The target is a MarR family transcriptional regulator from Bacillota.

Target sequence: MDKTPQFNIEETFCEYLSKYYRGSNNPASSKTLEAVFHVKGSEIRRIVNSLRSKGEPICSDYDGYFYADNQHEINATIAQLTSRIQKIAKARDGLVNRTGKDD

Starting nanobody, numbered sequentially along the chain: EVQLVESGGGVVQPGGSLRLSCAASGFSFSDAFMYWYRQAAGIERELIASISLIGITRYVDSVKGRFTISRDNSENTMYLQMNSLRAEDTGLYYCAALVLTGGGGDGGGARDYWGQGTLVTVSS

Co-folded model of the target and the binder:
């Protein structure tokens, strides 16, 4: 049976995590979410980024994604994202520094 | 055995109103995202309204302000109130359910269910 089209897969995804995958001890793996929603892992990442941008407390760790049960979990995800931003900025700055050096 | 049974279709003049019902059985209604679709002759079935587990409603632009989806979890029934009906609203109206299951690990799943449809004809 083919999956029913939806107005907003992001809302469905968010409510699904909120109902069935709450807290850091109960994550949904990317494989599980890909199977449930019939999408690839890249689309899961897009959905999560979109929900986070709207303020939904979708957290992640190496085991998968979960809806937050508490602020500590949200803060841990914020710290992970902050660390990624800093690493991206360092890589960008390295390229900028090379360009200035060659001039 | 899962059943979705639509009712309330009929013939109505332009500007009129109808209320469709979808009675559900055989699954946990409160665990289902619910949908109304319609199909006009020669056209693919289109999603026109949805209502989430927590009551968030969505509509296609062509029905916004005229149609209202609702659900009564205590009666296992979804409704579509259709006002200001137009000739282009003529078609077969289906209810559909997306029932999600989960609970940790790799145990998640999704099942789609469809009703048989109820015919709405808007003509003068």
């Amino acid at each position: 049976m083919d999956k029913t089209p939806q107005f907003n897969i992001e809302e469905t995804f968010c409510e699904y995590l909120s109902k069935y995958y709450r807290g850091s001890n109960n994550p949904a793996s990317s494989k599980t979410l890909e199977a449930v929603f019939h999408v690839k892992g890249s689309e899961i990442r897009r959905i999560v980024n979109s929900l986070r941008s709207k303020g939904e407390p979708i957290c992640s760790d190496y085991d998968g994604y979960f809806y937050a049960d508490n602020q500590h979990e949200i803060n841990a995800t914020i710290a992970q994202l902050t660390s990624r931003i800093q690493k991206i900025a360092k890589a960008r700055d390295g390229l900028v520094n090379r360009t200035g050096k060659d001039d | 055995e899962v059943q979705l049974v639509e009712s309330g279709g009929g013939v109505v003049q332009p500007g009129g109103s109808l209320r469709l019902s979808c009675a559900a059985s055989g699954f946990s209604f409160s665990d289902a995202f619910m949908y109304w679709y319609r199909q006009a002759a020669g056209i693919e079935r289109e999603l026109i309204a949805s209502i989430s587990l927590i009551g968030i409603t969505r509509y296609v632009d062509s029905v916004k302000g005229r149609f209202t989806i609702s659900r009564d979890n205590s009666e296992n029934t979804m409704y579509l109130q259709m006002n200001s009906l137009r000739a282009e609203d003529t078609g077969l109206y289906y209810c559909a359910a997306l029932v999600l299951t989960g609970g940790g690990g790799d145990g998640g799943g999704a099942r789609d269910y469809w009703g048989q449809g109820t015919l709405v004809t808007v003509s003068s």

All structures and effects here are predictions from a model, so real binding may differ.

What happens when the binder changes F to S at position 33, L to I at 100 and D to T at 106?

Result: This variant is expected to reduce affinity greatly. Originally, F33 in CDR1 rests against target T12 and E15, L100 in CDR3 meets target Y16 and Y20, and D106 has no steady partner. The variant cannot be placed reliably, so lost packing is only a possible cause.

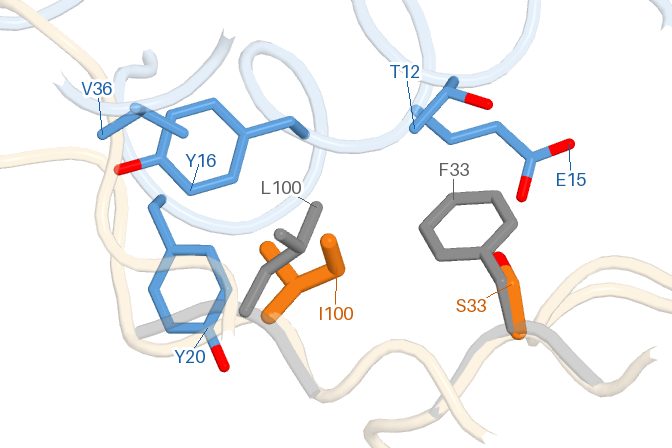
L to I at 100 and F to S at 33 on the earlier pose, with old side chains gray, new ones orange and target T12, E15, Y16 and Y20 blue. These views use one predicted model apiece and draw its polar contacts as dashes; only those that persist from model to model count as bonds in the text.

What about S to V at position 30, G to Y at 103 and G to I at 109?

Result: A large drop in affinity is expected. Binder S30 only grazes target K19, while the two CDR3 glycines skim a patch including target Y20 and V36. No dependable pose emerges; the loop may need glycine's small size or flexibility.

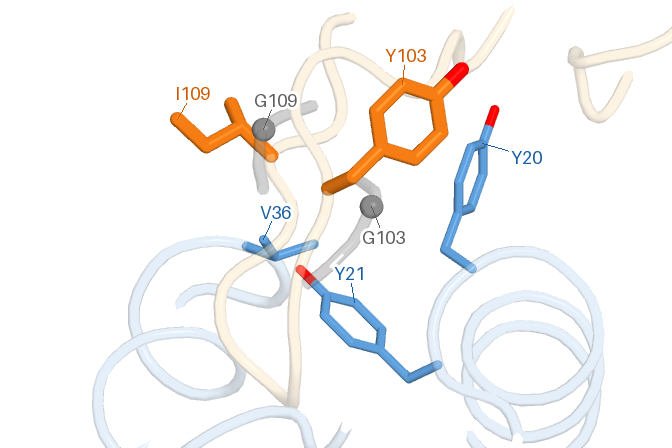
G to Y at 103 and G to I at 109 on the earlier pose, with target Y20, Y21 and V36.

How do S to K at position 52 and G to V at 102 fare?

Result: They are expected to reduce affinity sharply. Binder S52 in CDR2 hydrogen-bonds to target E15, and G102 brushes target Y16, Y20 and Y21. Larger side chains may crowd these sites, though the variant's placement is too uncertain to tell.

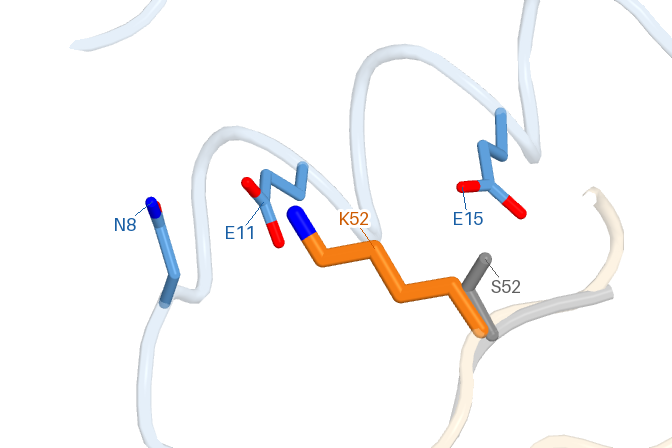
S to K at 52 on the earlier pose, with target N8, E11 and E15.

What follows from Y to E at position 35, I to F at 54 and L to Y at 100?

Result: Predicted affinity falls steeply, and the starting sequence remains the working design. The original residues lie against target Q6, E15 and Y16, respectively. With three mutations and no reliable pose, none can be singled out.

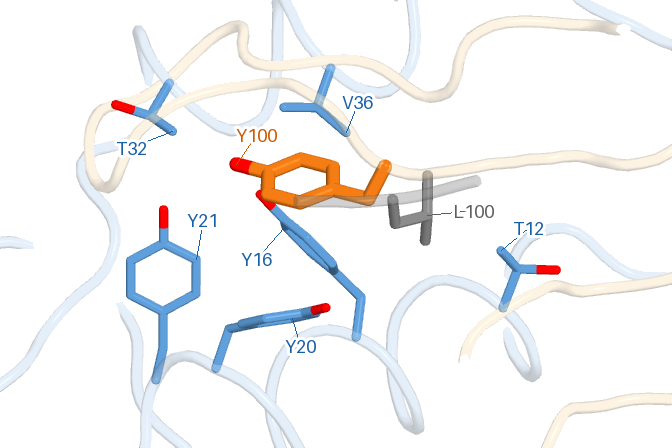
L to Y at 100 on the earlier pose, with target T12, Y16, Y20 and V36.

What does I to R at position 56 do?

Result: It is expected to enhance affinity and enters the working design. In CDR2, isoleucine simply leans on target E11. Arginine keeps that contact and adds salt bridges to target E11 and E15, suggesting that its positive charge suits this acidic helix face.

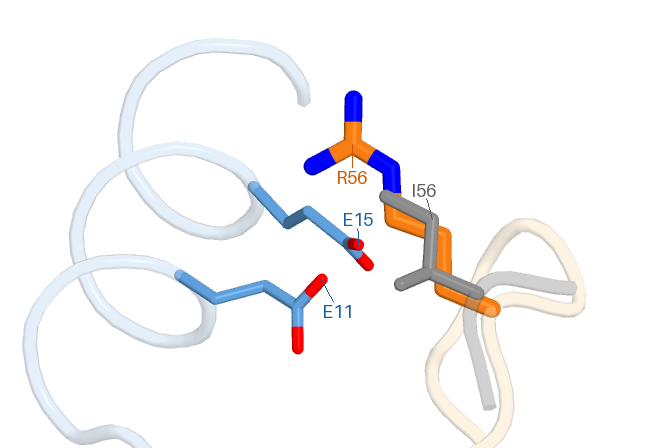
I to R at 56, with target E11 and E15.

What about Y to G at position 35, I to F at 54 and L to F at 100?

Result: Together they are expected to enhance affinity, and all are kept. Binder L100 packed against target Y16 and F37; F100 also packs against T12, Y20 and V36, plausibly filling this largely hydrophobic patch better. F54 adds a backbone hydrogen bond to target E15 and contact with S18. G35 gives up target Q6, and R56 loses its bridge to E15. F54 also appeared in the variant with E35 and Y100, so it probably does not explain that loss alone.

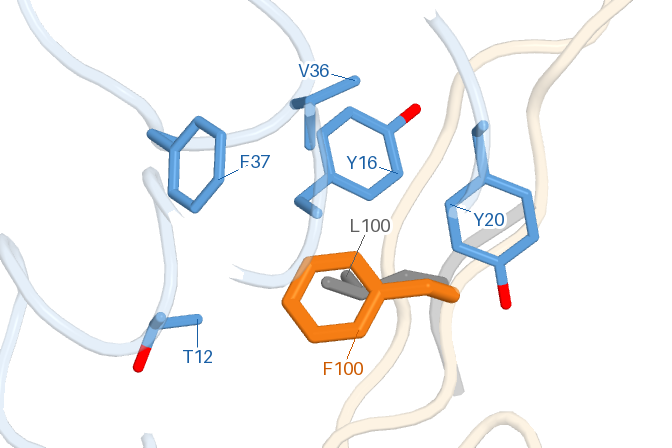
L to F at 100, with target T12, Y16, Y20, V36 and F37.

How does F to K at position 54 fare?

Result: Affinity is expected to fall, so F54 stays. Lysine retains the contacts with target E15 but trades packing against S18 for a hydrogen bond. A ring may cover this helix surface better than a flexible, charged chain.

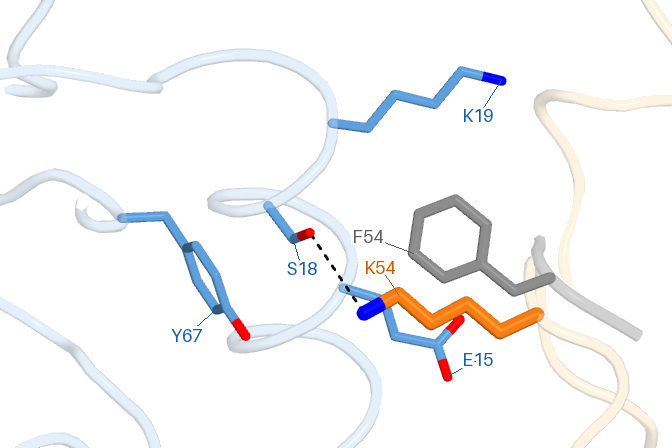
F to K at 54, with target E15, S18 and K19.

What comes of A to W at position 97?

Result: The mutation is expected to reduce affinity severely and is dropped. At the base of CDR3, A97 lightly touches target P5. Tryptophan may be too bulky here, but there is no trustworthy pose to confirm it.

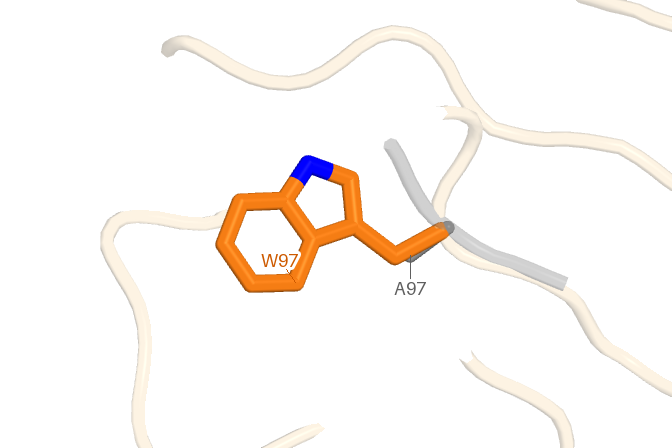
A to W at 97 on the earlier pose.

What happens with R to K at position 58 and G to I at 108?

Result: Much weaker binding is predicted, and neither is kept. Binder K58 preserves the salt bridge to target E11 but loses arginine's packing against N8. I108 lacks glycine's light contacts around target Y21 and V36. Binder R56 also lets go of E11, and F100 of T12, suggesting a wider loosening.

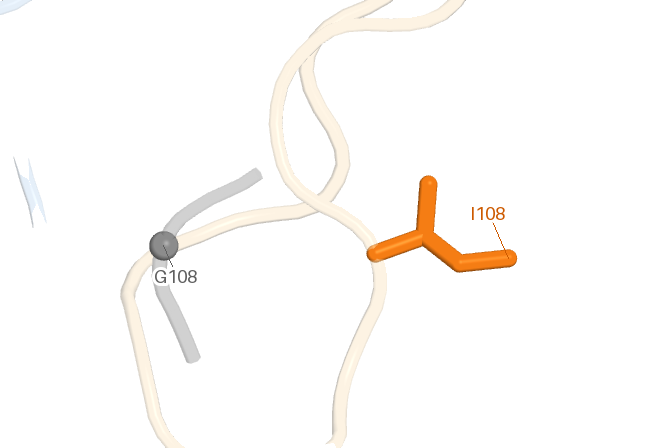
G to I at 108, with the old binder laid onto the new pose.

What does F to V at position 33 do?

Result: Valine is expected to enhance affinity and joins the working design. It keeps contact with target F7 and T12 while giving up E11 and E15. Binder S30 and F54 now reach target K19, and S52 meets E11, although R56 loses its remaining salt bridge. The smaller side chain may let neighboring loops settle closer.

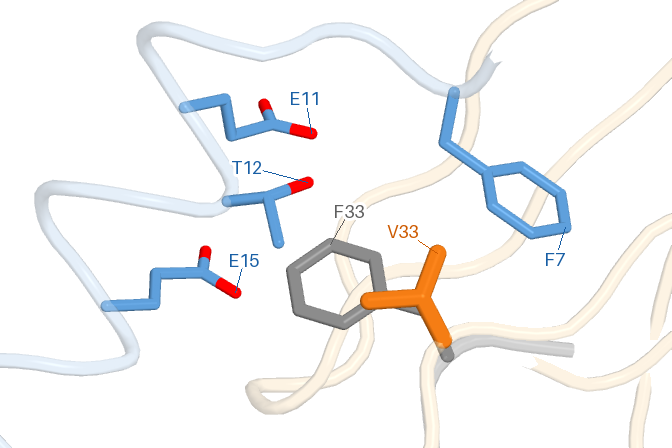
F to V at 33, with target F7, E11, T12 and E15.

How about R to S at position 58 and G to S at 108?

Result: The pair is expected to reduce affinity and is set aside. Neither serine holds a steady contact, whereas R58 touched target N8 and formed a salt bridge with E11, and G108 made a backbone hydrogen bond to target Y21. Either loss could matter.

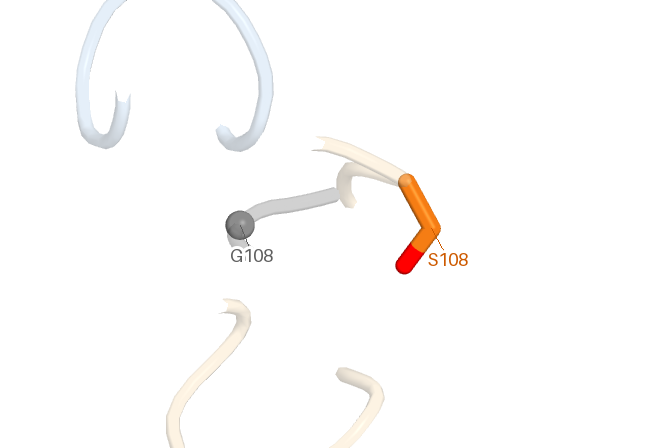
G to S at 108, with the old binder laid onto the new pose.

What follows from T to M at position 101?

Result: Predicted affinity is essentially unchanged, and T101 remains. Both residues hydrogen-bond to target Y16 through the backbone, which may explain why the side chain matters little.

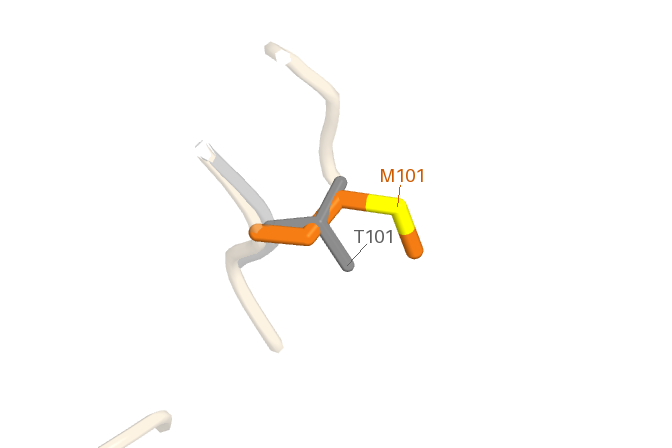
T to M at 101 in the binder.

What comes of S to D at position 30 and G to E at 109?

Result: Little change in affinity is expected, so the working design stands. D30 loses serine's hydrogen bond to target K19, and E109, like glycine, only skims target V36. Binder D31's salt bridge to K19 is among other contacts lost, perhaps offset by new backbone hydrogen bonds from G104 and G105 to target Y21.

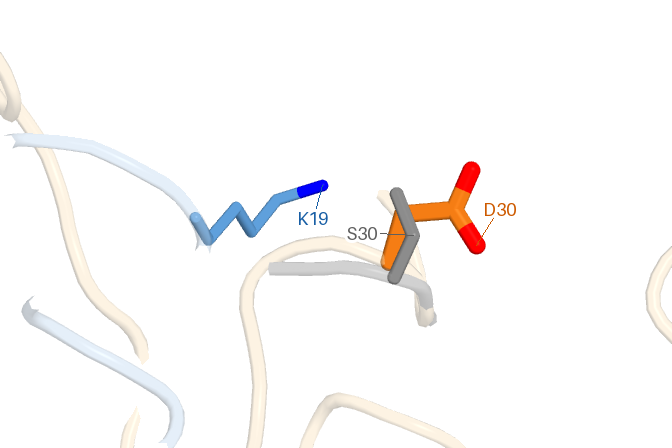
S to D at 30, with target K19.

How do L to F at position 53 and D to S at 112 fare?

Result: They are expected to enhance affinity, and both are carried forward. In CDR2, F53 keeps leucine's contacts with target E15 and Y16 and extends to K19. In CDR3, S112 adds target T4 to the existing P5 contact. Broader packing from either mutation may outweigh the hydrogen bonds lost at binder S30 and G108.

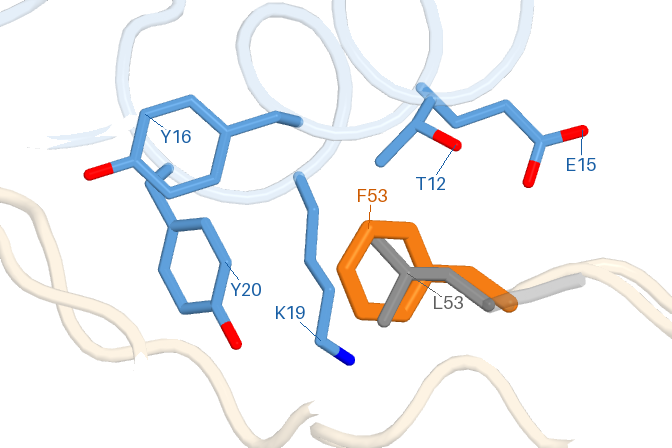
L to F at 53, with target E15, Y16 and K19.

What happens with F to R at position 53 and R to K at 56?

Result: A large reduction in affinity is expected, and neither is adopted. R53 loses the ring's contact with target Y16 and brings positive charge close to target K19, while binder F54 loses its backbone hydrogen bond to E15. K56 gains a salt bridge to target E11, so position 53 seems the likelier cause, though it is not tested alone.

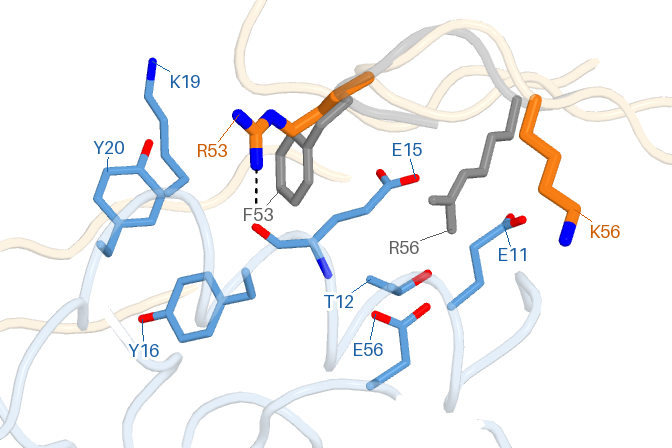
F to R at 53 and R to K at 56, with target E11, E15, Y16 and K19.

What about V to F at position 33, F to L at 53 and F to L at 54?

Result: These mutations are expected to reduce affinity greatly and are not kept. L53 no longer reaches target Y16 or K19, and L54 loses target S18. F33 regains target E11 and E15, but ranked below valine when that position alone changed. All three may contribute.

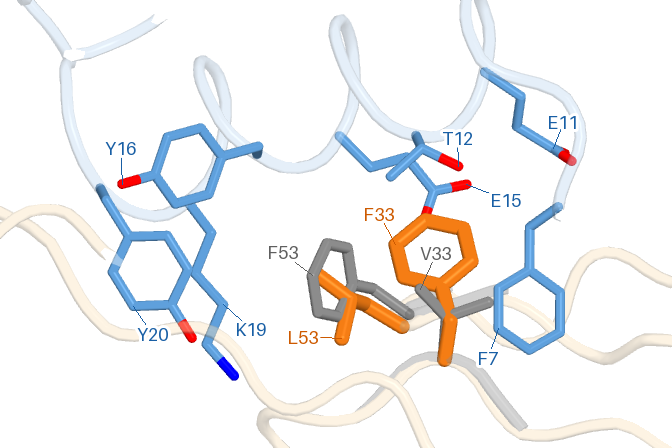
F to L at 53 and V to F at 33, with target F7, E11, E15, Y16 and K19.

The best design overall carries V33, G35, F53, F54, R56, F100 and S112, and is predicted to bind far more strongly than the start.

Final sequence: EVQLVESGGGVVQPGGSLRLSCAASGFSFSDAVMGWYRQAAGIERELIASISFFGRTRYVDSVKGRFTISRDNSENTMYLQMNSLRAEDTGLYYCAALVFTGGGGDGGGARSYWGQGTLVTVSS

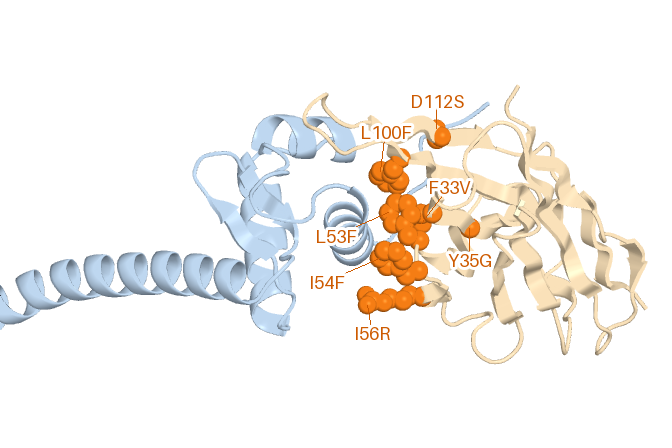
The final complex, with the target pale blue, the binder pale orange and side chains that differ from the start as orange spheres.

What does this target want from a binder?

The predictions favor aromatic rings at binder positions 53 and 54, covering the target helix from E15 to K19, and at 100, where phenylalanine meets target Y16, Y20, V36 and F37. These rings arrived alongside other mutations, so their individual shares are uncertain. A compact hydrophobic residue is preferred at 33, against target F7, and arginines at 56 and 58, beside target E11. Binder S52 and D31 retain polar links to target E15 and K19, while S112 and framework Y37, R45 and W114 hold the target's N-terminal segment.

The predictions disfavor lysine at 54 and tryptophan at 97. Less certainly, because the mutations came in groups, they also argue against positive charge at 52 or 53 and against replacing the CDR3 glycines at 102, 103 and 108.